# Side-chain replacements in a minibinder against a rubrerythrin domain protein

The target is a rubrerythrin diiron-binding domain-containing protein from Aneurinibacillus.

Target sequence: MNLYTSDITQGYSPYPFAFIPIQYQAQPVPPSYQMYQTNLQAVLPLLQQAVQGERNDELFYNYLIQNAPSNQDREIIVSIRDDERRHRQMFKQMYYALTGRIIESTNNESFERPPSYLAGIEKAIFGELSAVELYRKIYFTIPNIVFKNMVFEILTDEIKHASKYNFLYAKNK

Starting binder sequence: MTEAQKERKYDYMEDINGIKELIRIYIAYLEEAIKNDSSEELKENYRNHIKHLKKVLEEHQQEAKEWLEENQ

Predicted complex (target, then binder):
Amino acid sequence: MNLYTSDITQGYSPYPFAFIPIQYQAQPVPPSYQMYQTNLQAVLPLLQQAVQGERNDELFYNYLIQNAPSNQDREIIVSIRDDERRHRQMFKQMYYALTGRIIESTNNESFERPPSYLAGIEKAIFGELSAVELYRKIYFTIPNIVFKNMVFEILTDEIKHASKYNFLYAKNK
Amino acid sequence: MTEAQKERKYDYMEDINGIKELIRIYIAYLEEAIKNDSSEELKENYRNHIKHLKKVLEEHQQEAKEWLEENQ
Repeated sequence: MNLYTSDITQGYSPYPFAFIPIQYQAQPVPPSYQMYQTNLQAVLPLLQQAVQGERNDELFYNYLIQNAPSNQDREIIVSIRDDERRHRQMFKQMYYALTGRIIESTNNESFERPPSYLAGIEKAIFGELSAVELYRKIYFTIPNIVFKNMVFEILTDEIKHASKYNFLYAKNK
Repeated sequence: MTEAQKERKYDYMEDINGIKELIRIYIAYLEEAIKNDSSEELKENYRNHIKHLKKVLEEHQQEAKEWLEENQ
């Protein structure tokens, strides 16, 4: 349903600033304004990196979809690619809430084509595992509990994707 | 149309759809704030976001239209 949007309190300035619920400020060790600004500076480039990485992965996964040897493989990769599209929008939403600015889609840089479908699947496994590490860093840095919950969903999806690609690898080796 | 042009067109569409979704989100926030008799400061903040996002949407739609005309 809308578990991720059930925040009971929302207070912030009109432009262009972070969307910070009031009760988030009642932490065991309350963050100082200086610490909040430091965390914001650290997380914004990570969000931009995440948006670009999700788009690059989408392009790569479109290639794998086109080269899938069976309907089962294709449907699994399509489900992963569709998750990447959703994750990109979620990161953009967090960035807008924090900055009042829209992350523009960047230039579509080509990915390196793997020497085979199976090599591509292997590359995808480790790409998804790398994304887990980046998104865990975002999770620990982002101060808002609603955004932490969103990042947690995305993070666990990347683990799910790595498992799905492992299945495809084992199936096709 | 080339593969690069198809991907560029998709990016325009996804940016526009993302902005539309943000507008829907902030309209829902405003509606909830009105229903709950929230502060005027909070309601005005949501109205300002909606106004800004609508302007950004129009700009992106115009840019996409111009790109499509140049690449058709």

All structures and binding outcomes here are computed predictions, not measurements.

## E21K

E21, on the binder's first helix, only grazes target Q93. Reversing its charge with lysine underperforms in silico, so the starting design remains the running best. The variant cannot be placed reliably on the target, and so slight an original contact does not explain why.

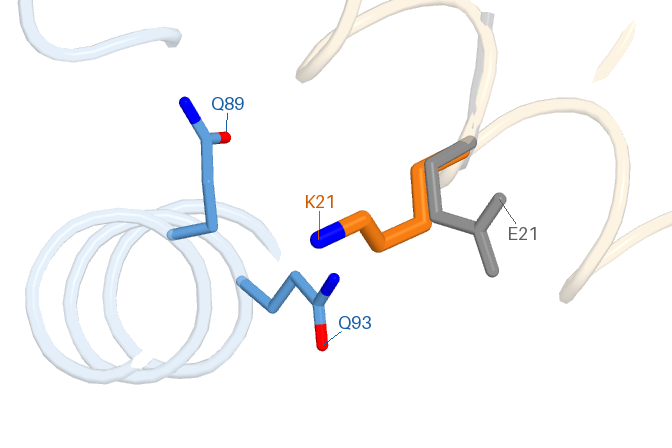
E21K near target Q89 and Q93, with the old side chain gray, the new one orange and target residues blue. These views use one predicted model apiece and draw its polar contacts as dashes; some don't hold up in repeat predictions, and the text doesn't count them.

## Y29L

Y29, on the first helix, rests against target F19. A leucine here is far inferior by the score. No dependable binding arrangement emerges, suggesting that a smaller aliphatic group cannot stand in for tyrosine's broad ring.

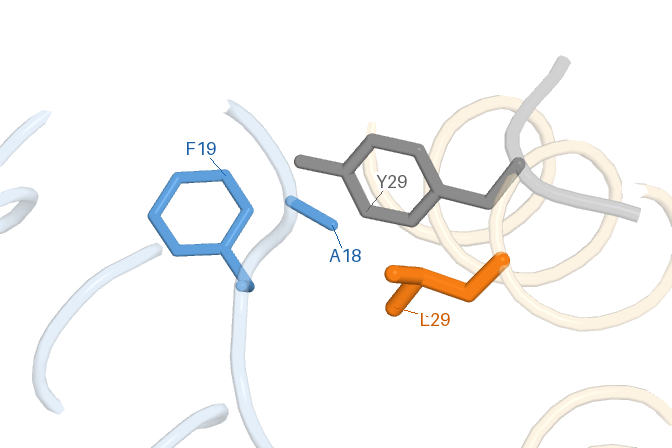
Y29L beside target A18 and F19.

## E14D and L53F

This variant shortens first-helix E14, which has a backbone hydrogen bond with target Q89, and enlarges second-helix L53, which lies against target Y96. The pair is expected to hurt greatly. The binder's placement becomes uncertain; crowding at Y96 is plausible, but neither replacement is tested alone.

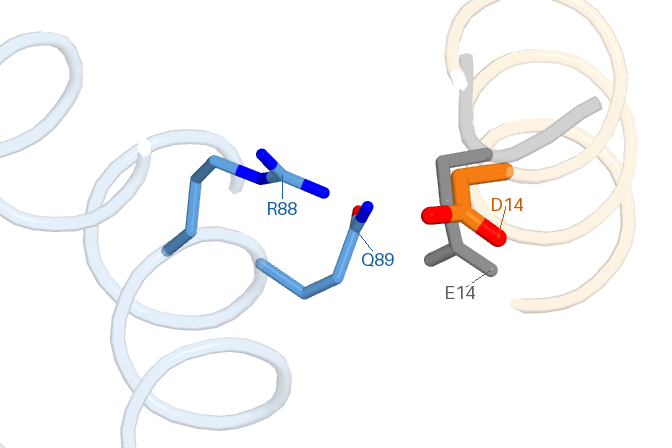
E14D with target R88 and Q89.

## A4M and Y26I

On the first helix, methionine replaces A4, which has no lasting target contact, and isoleucine replaces Y26, which leans on target Y96. The variant underperforms the running best by a wide margin and finds no reliable pose. Losing the ring beside Y96 is a likely cause, though M4 may contribute.

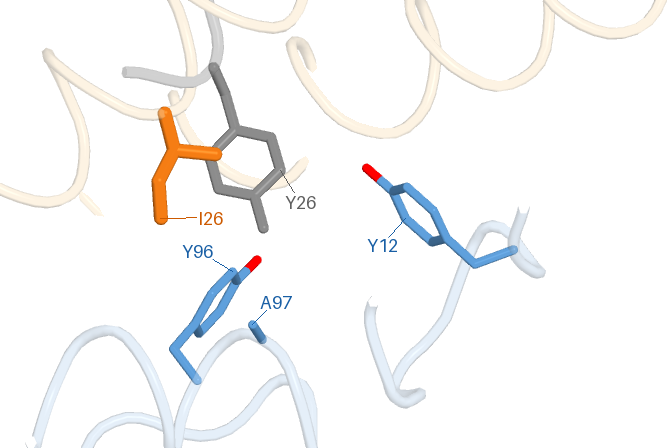
Y26I among target Y12, Y96 and A97.

## E21L

Binder E21, at the fringe of target Q93, becomes a nonpolar leucine. By the score, the result is inferior. L21 meets target Y12 and the binder shifts, so the new hydrophobic contact may come at the expense of the wider fit.

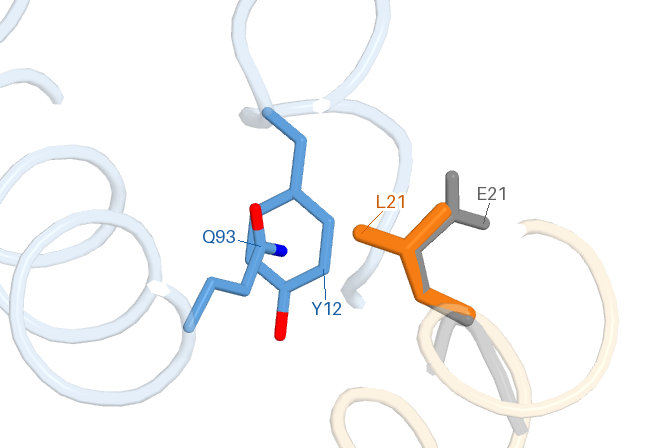
E21L with target Y12 and Q93.

## Y26V and H60R

Valine replaces binder Y26 against target Y96, while arginine replaces second-helix H60, which brushes target E104. Together they underperform severely, leaving the binding geometry unresolved. The missing aromatic ring is again a suspect, although its effect cannot be separated from that of R60.

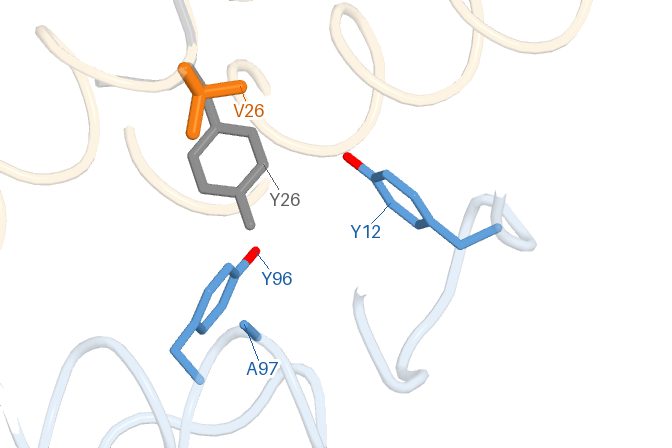
Y26V near target Y12, Y96 and A97.

## N45E and H52R

Both replacements add charge to the second helix, where N45 has no regular partner and H52 sits against target Y96. This combination is expected to hurt. The binder moves, E45 remains unengaged, and R52 hydrogen-bonds to the backbone of target G100. That bond may be poor compensation for this position's lost packing with Y96.

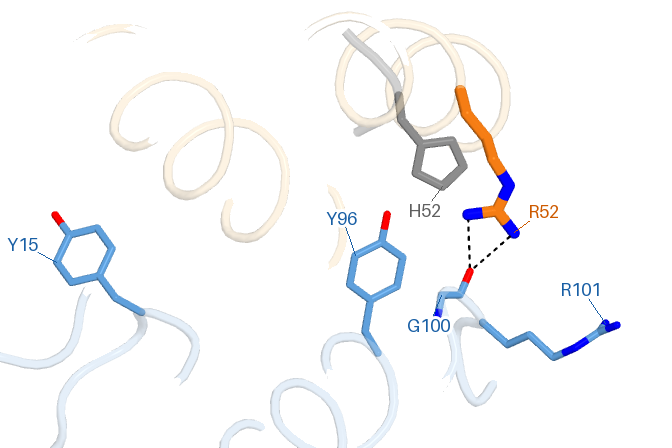
H52R with target Y15, Y96, G100 and R101.

## I19V and Y26I

First-helix I19, in glancing contact with target I102, is trimmed to valine, and Y26, next to target Y96, becomes isoleucine. The variant is far inferior by the score and has no trustworthy pose. Each variant with an aliphatic residue at 26 has fared this way, which implicates the loss of tyrosine without isolating it.

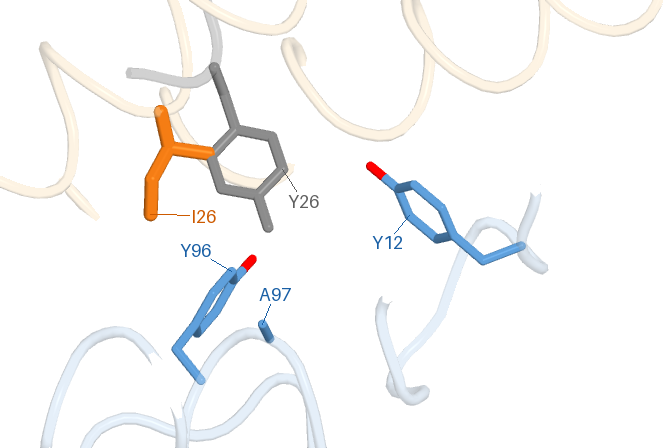
Y26I alongside target Y12, Y96 and A97.

## E7P

E7, on the first helix, forms a salt bridge with target R55 and touches target L59. Proline in its place is expected to hurt substantially. The prediction settles on no clear complex. Besides removing the charge, proline lacks a backbone amide hydrogen and may distort the helix.

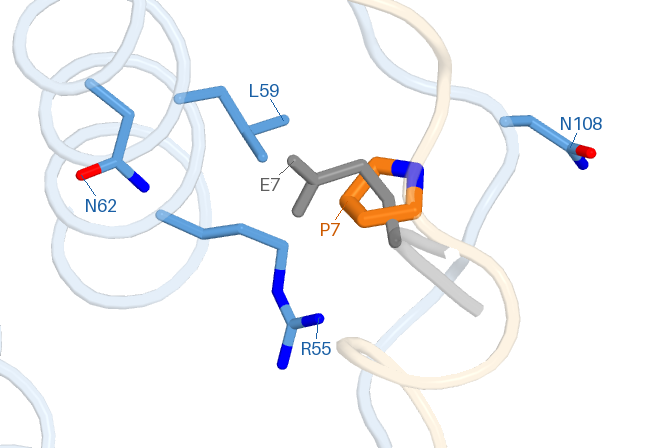
E7P near target R55, L59, N62 and N108.

## Y10D

First-helix Y10 lies across target R55, E58 and R85, hydrogen-bonding to E58 and R85. Replacing it with aspartate underperforms in silico, and the binder's position becomes doubtful. A short acid probably covers too little surface and may be repelled by E58.

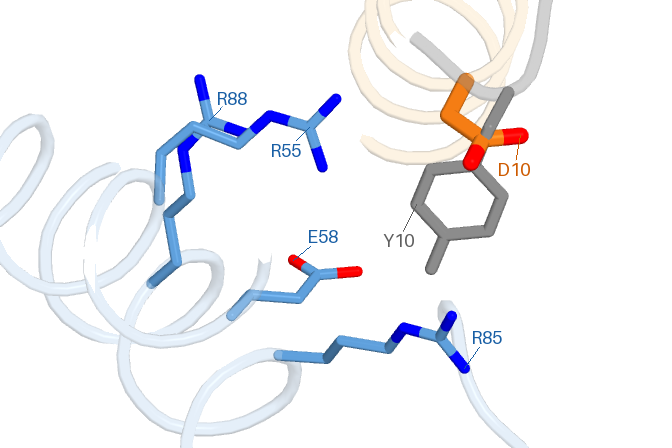
Y10D with target R55, E58, R85 and R88.

## E7A and N45Y

Alanine replaces binder E7, the partner of target R55 and L59, and tyrosine replaces the unengaged N45. The variant greatly outperforms the starting design in silico and becomes the running best, carrying both replacements forward.

In a shifted pose, A7 only skims R55, while Y45 nestles against target P21 and Y24. Binder Y29, E41 and L42 gain contacts with target A18, Y24 and I20, respectively. Binder Y10 loses its packing with target R85, and E14 its backbone bond with target Q89. Broader coverage of the target's hydrophobic stretch from A18 to Y24 plausibly explains the gain, though neither replacement can take sole credit. The E7 salt bridge is dispensable here, hinting that proline's cost was partly structural.

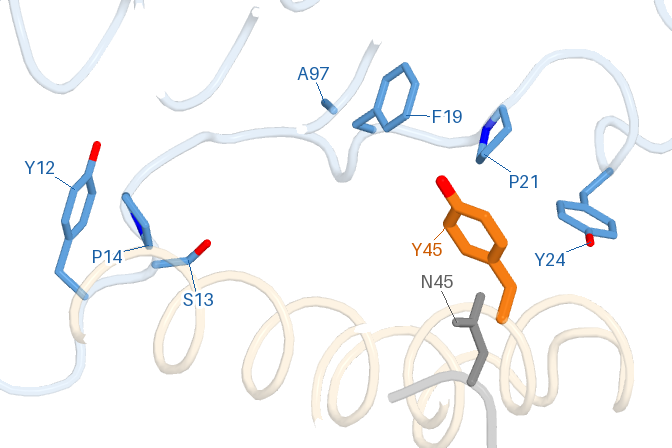
N45Y with nearby target residues, including F19, P21 and Y24.

## E14D and R24E

In the running best, binder E14 lies against target R88, forms a salt bridge with it and hydrogen-bonds to target Q89. It becomes aspartate, while first-helix R24, which has no stable target contact, becomes glutamate. The pair is expected to help, and both are kept.

D14 bridges to target R88 and K92, retains the Q89 bond and adds a backbone hydrogen bond with K92; E24 stays unengaged. Binder D15 gives up its salt bridge to K92, while D11 bonds to target N108 and E21 meets Q89. The shorter acid may fit this basic patch better, although R24E could also contribute. The earlier result with E14D may therefore reflect L53F or the different pose.

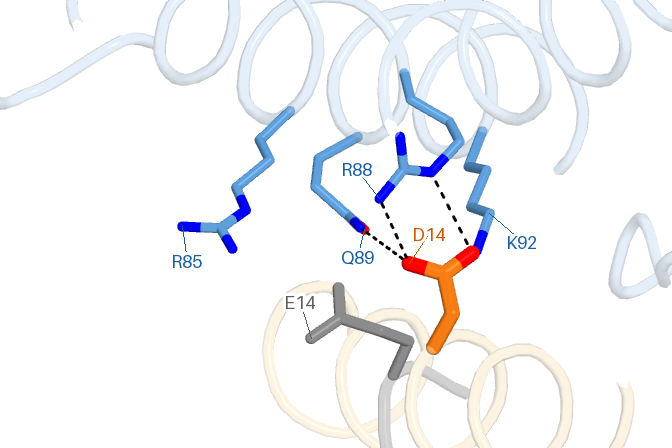
E14D among target R85, R88, Q89 and K92.

## Y10F

Binder Y10 now covers target R55, E58 and L59 and hydrogen-bonds to E58 and R88. Phenylalanine, which lacks only the hydroxyl, is superior by the score and joins the running best. F10 keeps the packing without those bonds, and binder E3 gains a salt bridge to target R113. The ring seems to be what matters; the hydroxyl's bonds may not repay the cost of shedding water.

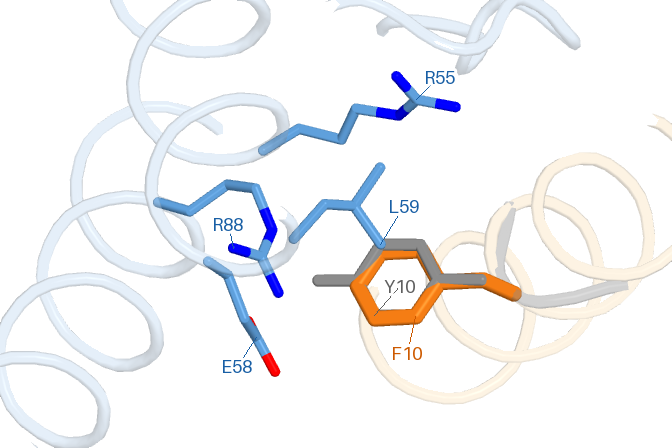
Y10F against target R55, E58, L59 and R88.

## Y26F

The same hydroxyl removal is applied to binder Y26, beside target Y96. Here it underperforms the running best. F26 still contacts Y96 and binder E21 gains a bond to target Q93, but Y29 loses target A18 and Q93, and Y45 loses target Y24. A ring alone appears insufficient, though the local contacts do not reveal what the hydroxyl does.

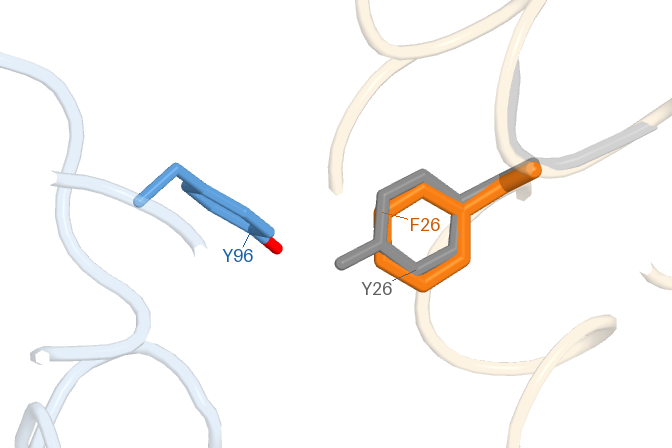
Y26F beside target Y96.

## E21F and H49L

Phenylalanine replaces binder E21, which rests on target Q89, and leucine replaces second-helix H49, which both touches and hydrogen-bonds to target Y96. The predicted effect is a large loss. Both new residues keep their neighbors, but the bond to Y96 disappears and the pose changes. Binder V56 reaches target I102, while D14, I25 and E41 lose interactions with target Q89, Y15 and Y24, respectively. Histidine's directional bond may help align the binder, but F21 could equally be responsible.

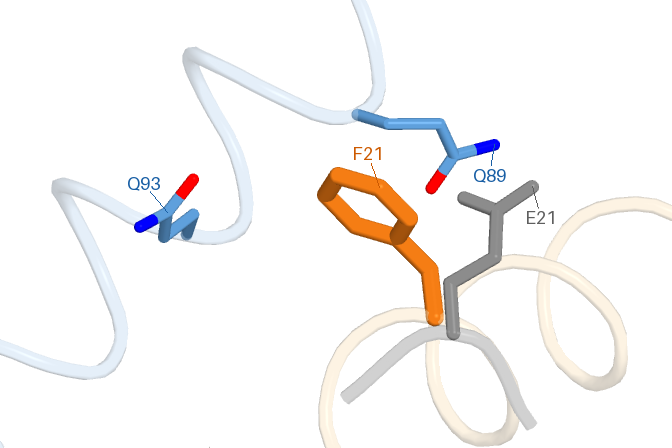
E21F near target Q89 and Q93.

## A4S and F10H

Binder A4, still without a partner, becomes serine, and F10, spread over target R55, E58 and L59, becomes histidine. This variant is far inferior by the score. S4 stays unengaged and H10 merely grazes E58. Binder D15 regains target K92, but E3 loses target R113, E21 loses target Q89, and D14 loses its backbone bond with K92. As with aspartate at 10, a smaller, more polar side chain probably covers this patch poorly.

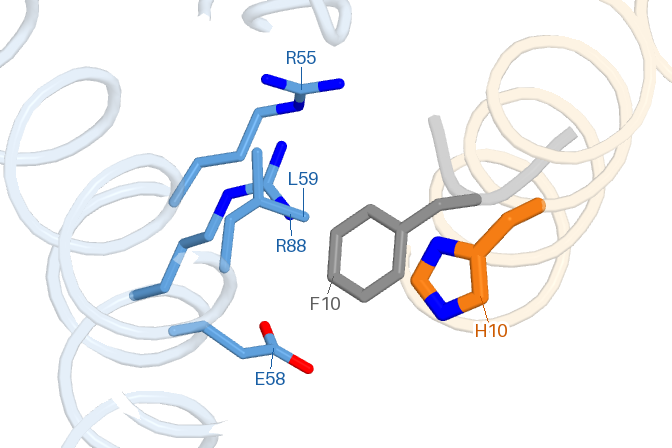
F10H with target R55, E58, L59 and R88.

## D11N and E21Q

Amides replace binder D11, which forms a salt bridge with target R55 and touches S105, and binder E21, which abuts target Q89. The variant underperforms markedly in silico and is not kept. N11 hydrogen-bonds to target R55 and N107, and Q21 to target Q93. As the binder shifts, its I25 and Y26 meet target F19 and D15 pairs with target K92, but F10, I19 and I25 lose target L59, I102 and Y15, respectively. Neutral hydrogen bonds may not substitute for the charged anchor at R55, although the replacements are not separated.

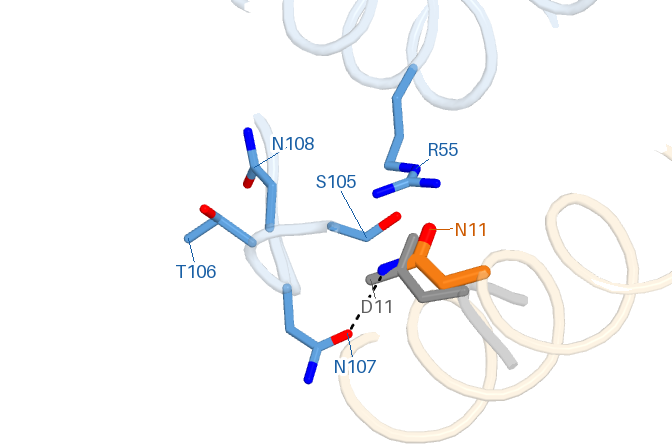
D11N with nearby target residues, including R55, S105 and N107.

## What the target wants from a binder

The overall best design carries E7A, Y10F, E14D, R24E and N45Y. It far outperforms the start in silico, and its interface is predicted with confidence.

Final binder sequence: MTEAQKARKFDYMDDINGIKELIEIYIAYLEEAIKNDSSEELKEYYRNHIKHLKKVLEEHQQEAKEWLEENQ

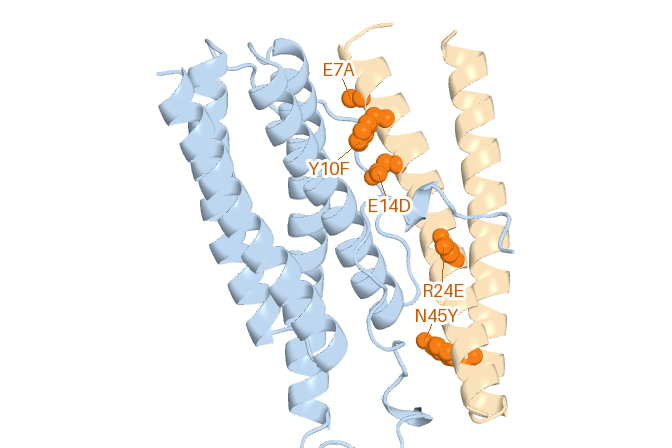
The final complex, with the target pale blue, the binder pale orange and side chains that differ from the start as orange spheres.

The predictions favor a binder that surrounds target Y96 with L22, Y26, H49, H52 and L53, keeping tyrosine at 26 and a hydrogen-bonding histidine at 49. They also favor broad coverage of the target's A18 to Y24 stretch, through binder tyrosines at 29 and 45 supported by L42. Over target R55, E58 and L59, phenylalanine is the preferred residue among those tried at binder position 10. Aspartates at 11 and 14 complement target R55, R88 and K92. The evidence for positions 11, 14, 45, 49, 52 and 53 comes only from paired replacements, and that for 22 and 42 from modelled contacts alone.

The predictions disfavor aliphatic substitutes for the binder's tyrosines at 26 and 29, smaller polar residues at 10, proline at 7, and lysine or leucine in place of E21. Overall, they favor preserving the fit across both helices over gaining a local contact that loosens it elsewhere.